Client: How does a binder grip a helical surface where leucine, alanine and methionine lie among lysine, arginine and glutamate? It has to cover nonpolar patches without stranding the charges. The target is HicA, the toxin of a Methylobacterium toxin-antitoxin system, and the binder is a nanobody.

Target: MSADGPLSPLKALALAARMLEANGFTVVARNERGDSLYLKRPDGPWHLRVSNHPRTAKQRSRRTDILASLIIDGPSSPERLRILVAEAVRNFQGALARKGDQASADGSRK

Starting nanobody: EVQLVESGGGLVQPGRSLTLSCAASGSTLSGYVAGWYRQAPGKQRELVAAILDDATAYADSVKGRFTISRDNAKNSIYLQMNSLRPEDTALYYCARLPENSPFSKYWGQGTQVTVSS

Consultant: Every structure and binding effect here is computed rather than measured. Numbering is sequential along each chain, not an antibody scheme. Mutations are always in the binder, and each variant is compared with the baseline, the best design so far.

Client: What does Ala57→Gly + Asn100→Asp do?

Consultant: It is expected to hurt. Binder Ala57, in CDR2, rests on target Met19, while Asn100 in CDR3 grazes target Leu10 and Arg30. Losing alanine's methyl may cost packing, but the variant has no reliable pose to confirm that.

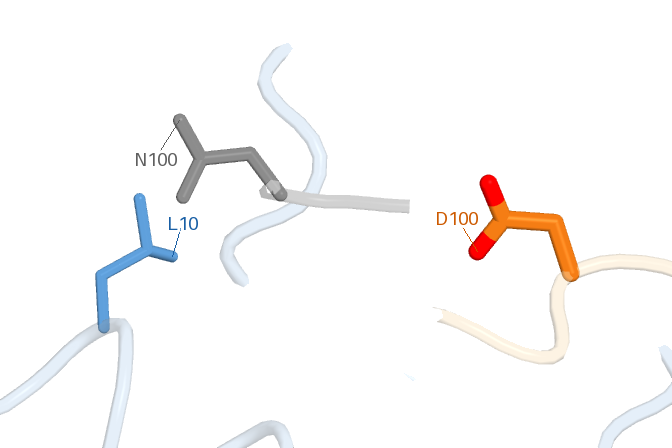
Asn100→Asp overlaid on the baseline pose near target Leu10, with the old side chain gray, the new orange and target residues blue. Each close-up shows one of several predicted models, with close polar atoms joined by dashes; only those that persist from model to model count as bonds in the text.

Client: And Ala59→Leu + Asn100→Trp?

Consultant: Computed binding goes down. Binder Ala59, in CDR2, only brushes target Ala22. Both mutations add bulk at marginal contacts, perhaps more than fits, though the new geometry is uncertain.

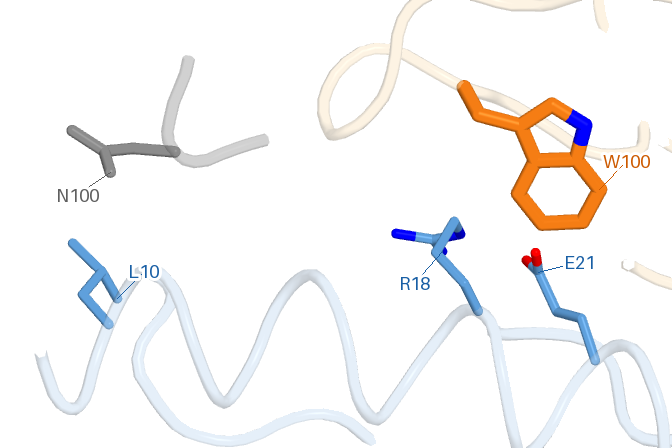
Asn100→Trp overlaid on the baseline pose near target Leu10, Arg18 and Glu21.

Client: What about Val33→Phe + Leu52→Tyr?

Consultant: That is predicted to weaken binding. Val33 in CDR1 lies against target Arg18, and Leu52 in CDR2 against target Lys11. Aliphatic groups suit the hydrocarbon stems of those charged residues. Rings may crowd them, but their placement is unreliable.

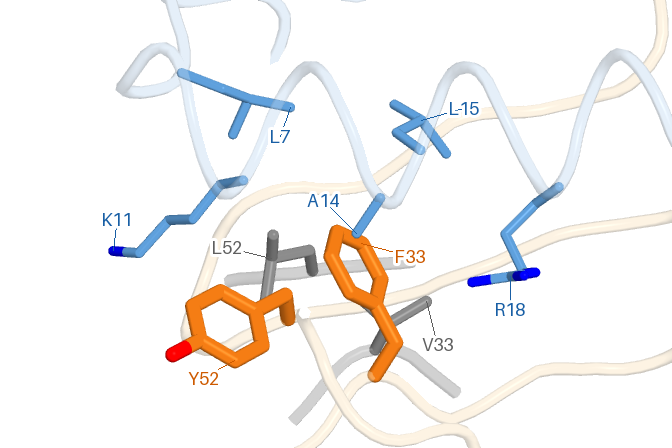
Val33→Phe + Leu52→Tyr with target Lys11, Ala14 and Arg18.

Client: Ala57→Glu + Phe103→Leu?

Consultant: The pair is computed to be unfavorable. Phe103 in CDR3 covers the target stretch from Val27 to Arg30. Without a dependable pose, I can only infer that leucine covers less, or that glutamate suits target Met19 poorly.

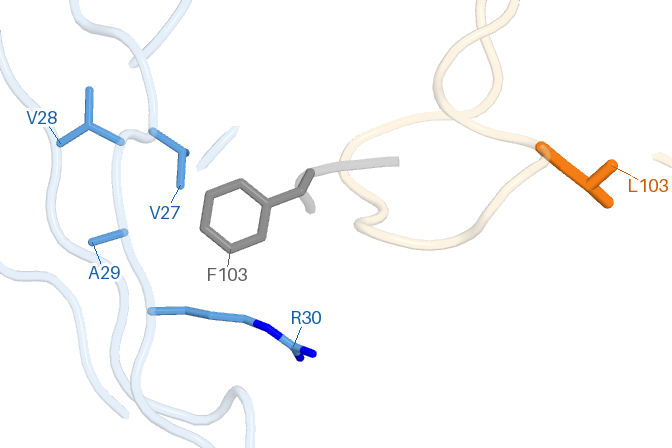
Phe103→Leu overlaid on the baseline pose beside target Val27 through Arg30.

Client: How does Val33→Glu + Asp54→Arg fare?

Consultant: It is expected to hurt. Glutamate could in principle pair with target Arg18, but no trustworthy pose shows that, and burying charge is costly. Binder Asp54, in CDR2, has no stable contact to lose.

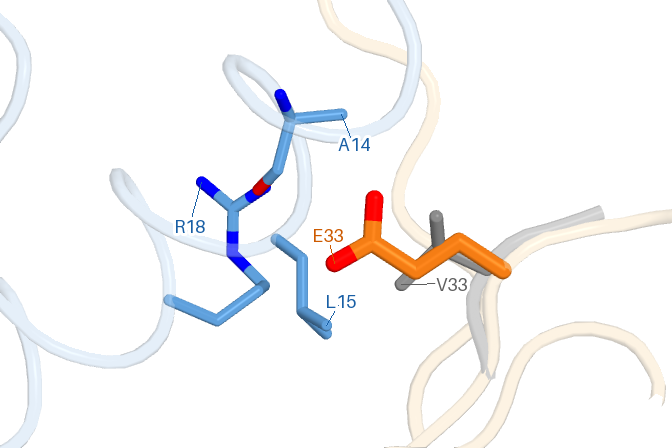
Val33→Glu overlaid on the baseline pose near target Ala14, Leu15 and Arg18.

Client: And Val33→Trp + Thr56→Phe?

Consultant: Computed binding goes down. Binder Thr56, in CDR2, just reaches target Pro78. The new contacts are unresolved, though tryptophan may be too large for valine's place against target Arg18.

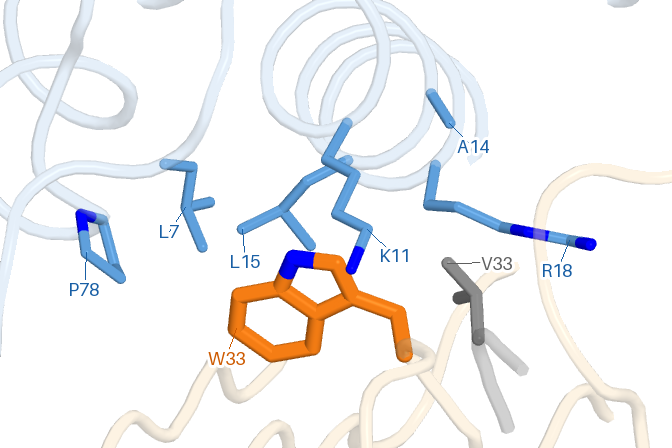
Val33→Trp with target Lys11, Ala14, Leu15 and Arg18.

Client: Leu52→Asp + Leu97→Trp?

Consultant: This is predicted to weaken binding. The binder's Leu52 contacts target Lys11, and its CDR3 Leu97 contacts target Arg18. A short acid and a bulky ring could each disturb that packing; no clear pose distinguishes them.

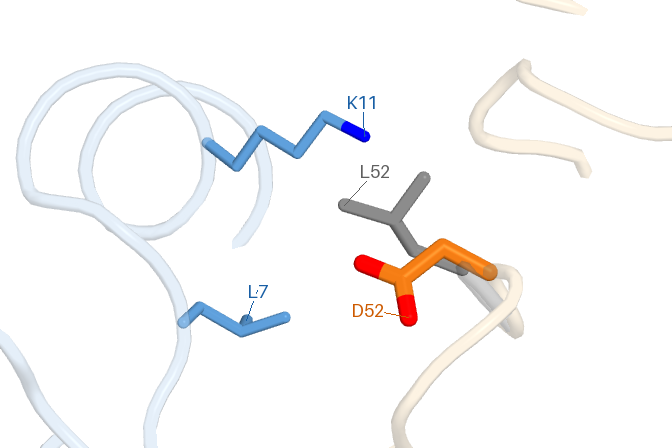
Leu52→Asp overlaid on the baseline pose near target Leu7 and Lys11.

Client: What happens with Asp53→Asn + Tyr58→Phe?

Consultant: These CDR2 mutations are together computed to be unfavorable. Binder Asp53 forms a salt bridge with target Lys11, which neutral asparagine cannot retain. Binder Tyr58 skims target Arg82. The lost charge is a plausible cause, but the pose is uncertain.

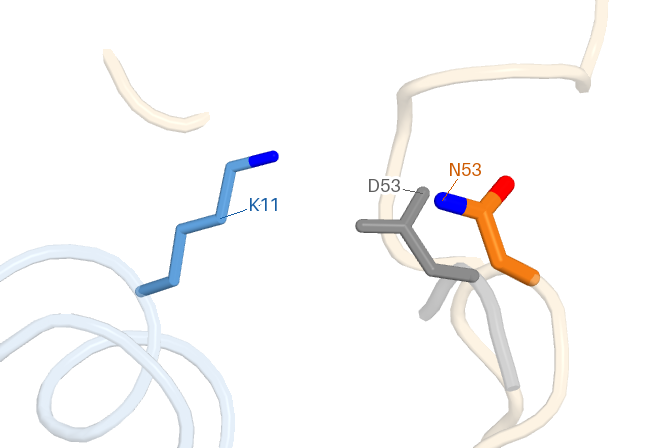
Asp53→Asn overlaid on the baseline pose beside target Lys11.

Client: Leu52→Trp + Lys105→Asn?

Consultant: Computed binding goes down. Lys105 in CDR3 pairs with target Glu21, and asparagine gives up that charge. Tryptophan may also crowd target Lys11, although the variant cannot be placed reliably.

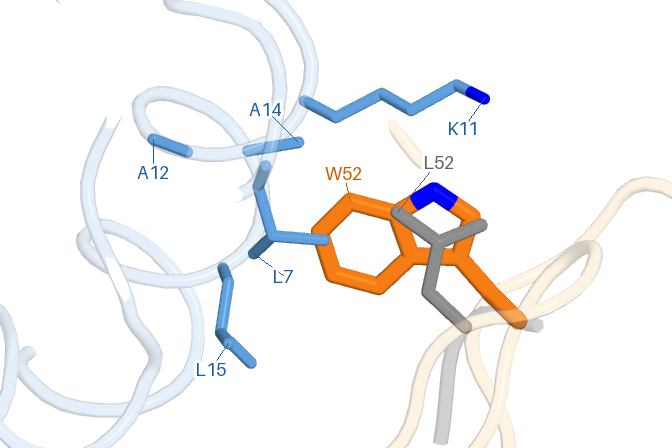
Leu52→Trp with target Leu7, Lys11 and Leu15.

Client: How about Val33→Ile + Ala57→Arg?

Consultant: It is expected to hurt, so the starting design remains the baseline. Isoleucine is a modest enlargement beside target Arg18, whereas arginine brings length and charge toward target Met19. I suspect the arginine, without a firm pose to check.

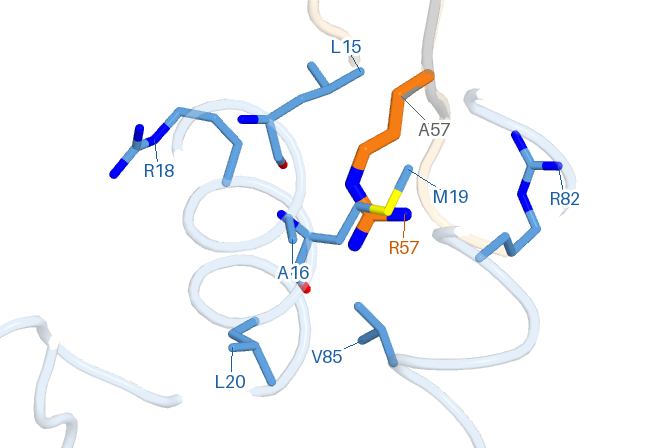
Ala57→Arg overlaid on the baseline pose near target Arg18, Met19 and Arg82.

Client: And Phe103→Tyr + Ser104→Leu?

Consultant: Computed binding goes up sharply, and this becomes the baseline. Binder Tyr103 keeps a ring against target Val27 and Arg30, reaches target Leu37, and hydrogen-bonds to that arginine's backbone and side chain. Binder position 104 has no stable contact before or after.

The nanobody also shifts. Its Gly31 backbone now hydrogen-bonds to target Lys11, and its Leu52 moves from that lysine to target Leu15. Binder Asp53 loses its salt bridge, and binder Leu47 leaves target Arg18. A ring with a polar tip plausibly suits this mixed patch, but neither mutation can take sole credit.

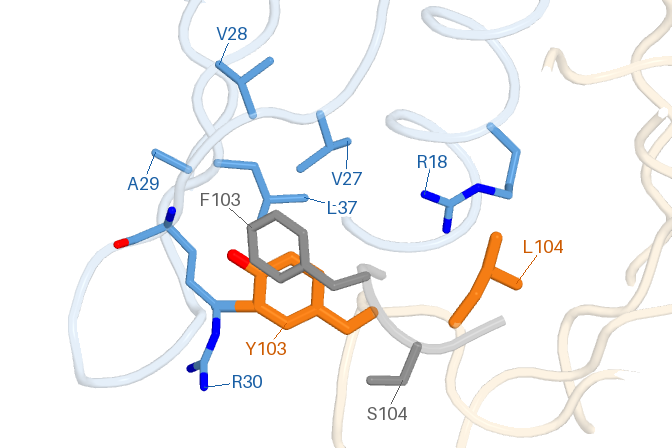
Phe103→Tyr + Ser104→Leu with target Arg18, Val27, Arg30 and Leu37.

Client: What does Ala57→Val + Pro102→Ala do from there?

Consultant: It is predicted to strengthen binding, and both mutations carry forward. Binder Val57 touches target Leu15 and Arg18 as well as Met19, suggesting that a small branched group fills this space better. In CDR3, Ala102 keeps proline's contacts with target Leu13, Ala14 and Leu37, while its backbone trades a hydrogen bond to target Arg18 for one to the target's Gly34 backbone. Alanine has the amide hydrogen that proline lacks, which may allow this.

Elsewhere, binder Leu47 and Leu104 settle against target Arg18, the binder's Thr56 backbone bonds to target Arg82, and binder Leu52 leaves target Leu15.

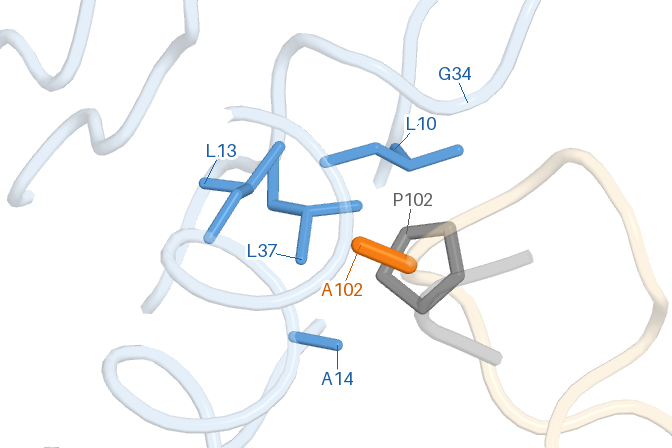
Pro102→Ala with target Leu13, Ala14, Gly34 and Leu37.

Client: Asp53→Ile + Leu97→Lys?

Consultant: That is expected to hurt badly. In this baseline, binder Asp53 only grazes target Leu7, while binder Leu97 rests on target Ala14. Lysine would put charge on a nonpolar spot near target Arg18, a possible penalty, though no dependable pose emerges.

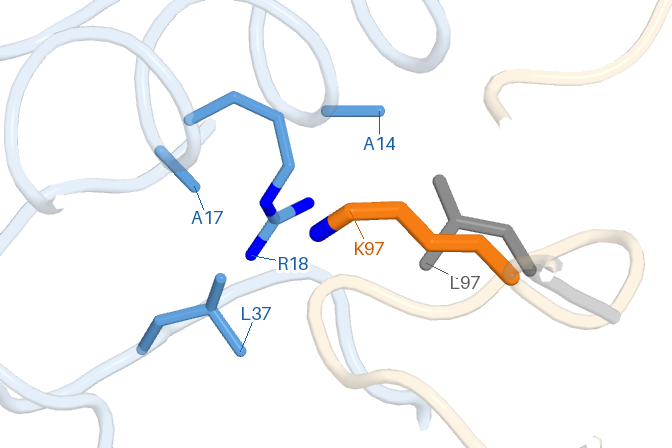
Leu97→Lys overlaid on the baseline pose near target Ala14 and Arg18.

Client: And Asn100→Phe + Tyr103→Gly?

Consultant: Computed binding goes down steeply. Binder Phe100 gains packing against target Leu10, but glycine abandons tyrosine's contacts with target Val27, Arg30 and Leu37. The pose moves, breaking hydrogen bonds from binder Gly31 and Tyr37 to target Lys11 and Arg18, respectively. The losses apparently outweigh the gain.

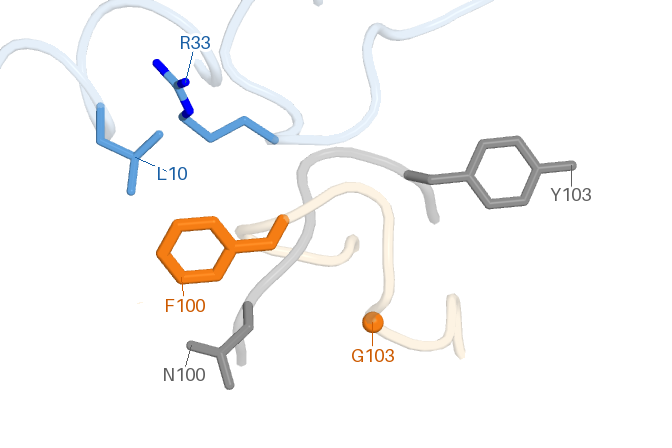
Asn100→Phe + Tyr103→Gly near target Leu10 and Arg33, with the old binder overlaid on the new pose.

Client: What about Asp53→Glu + Asp54→Thr?

Consultant: Computed binding is essentially unchanged, and the baseline stays. Binder Glu53 reaches target Lys11 for a salt bridge. Binder Thr54 removes a negative charge near target Asp4 and hydrogen-bonds to the target's Ala3 backbone. Both look useful, so the contacts do not explain the result.

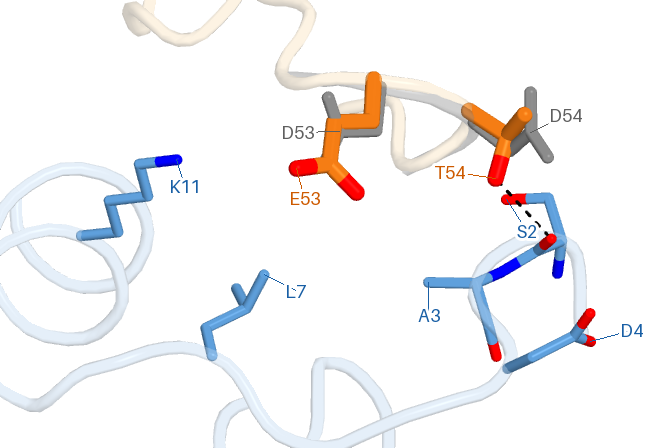
Asp53→Glu + Asp54→Thr with target Ala3, Asp4 and Lys11.

Client: Ala102→Gly + Tyr103→Arg?

Consultant: This is computed to be strongly unfavorable. Binder Gly102 makes a backbone hydrogen bond to target Arg30 but loses alanine's packing and its bond to target Gly34. Binder Arg103 finds no lasting partner, perhaps repelled by target Arg30. In the shifted pose, binder Leu52 and Asn100 gain packing while Leu97 and Leu104 lose theirs.

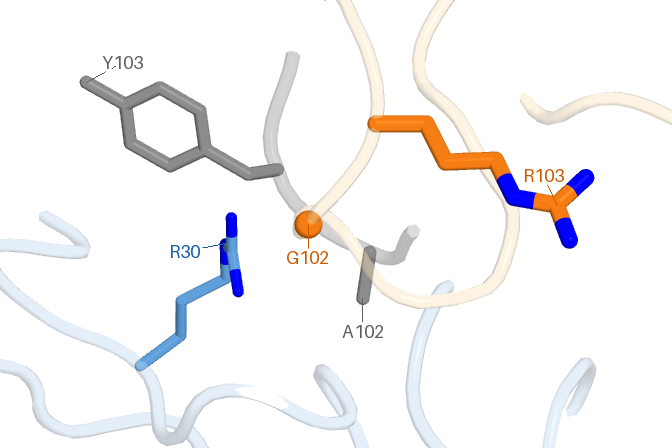
Ala102→Gly + Tyr103→Arg near target Arg30, with the old binder overlaid on the new pose.

Client: And Leu52→Gln + Tyr103→Glu?

Consultant: It is predicted to weaken binding greatly. Binder Leu52 now lies against target Leu7, so both mutations put strongly polar groups where packing occurs. No reliable pose results, but an acid seems a poor substitute for the ring, even beside target Arg30.

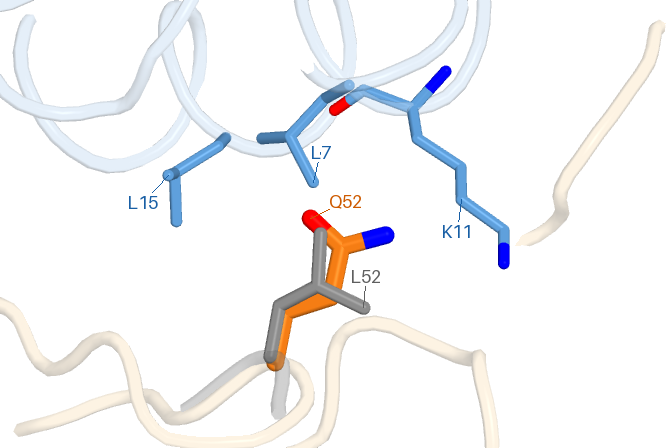
Leu52→Gln overlaid on the baseline pose near target Leu7, Lys11 and Leu15.

Client: Which design ranks highest overall?

Consultant: The one carrying Ala57→Val + Pro102→Ala + Phe103→Tyr + Ser104→Leu. Its predicted binding is far stronger than the start's, with a confidently modelled interface.

Sequence: EVQLVESGGGLVQPGRSLTLSCAASGSTLSGYVAGWYRQAPGKQRELVAAILDDATVYADSVKGRFTISRDNAKNSIYLQMNSLRPEDTALYYCARLPENSAYLKYWGQGTQVTVSS

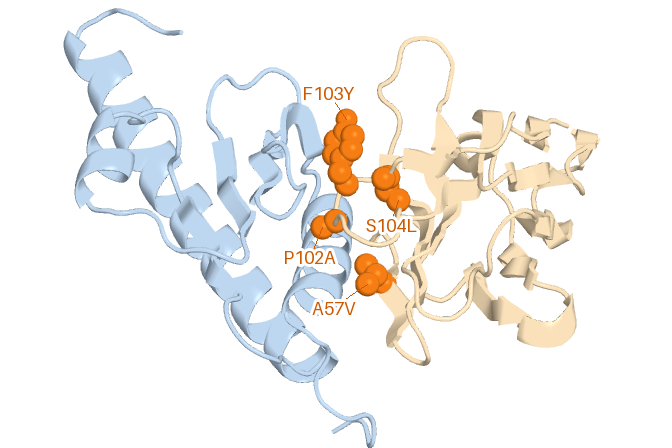
The final complex, with the target pale blue, the binder pale orange and side chains that differ from the start as orange spheres.

Client: So what does this target want?

Consultant: The predictions favor nonpolar packing around target Ala14 and Arg18, supplied by binder Val33, Leu47, Val57, Leu97 and Leu104, with framework Tyr37 hydrogen-bonding to target Arg18 and Glu21. They favor a small hydrophobe at binder position 57, alanine at 102 for packing and backbone bonding, and tyrosine at 103 across target Val27, Arg30 and Leu37.

They disfavor large rings at binder positions 33 and 52, charge at 33, 57 and 97, and losing the ring at 103. An added peripheral salt bridge need not improve computed binding. Because the mutations all come in pairs, each single-position preference remains an inference.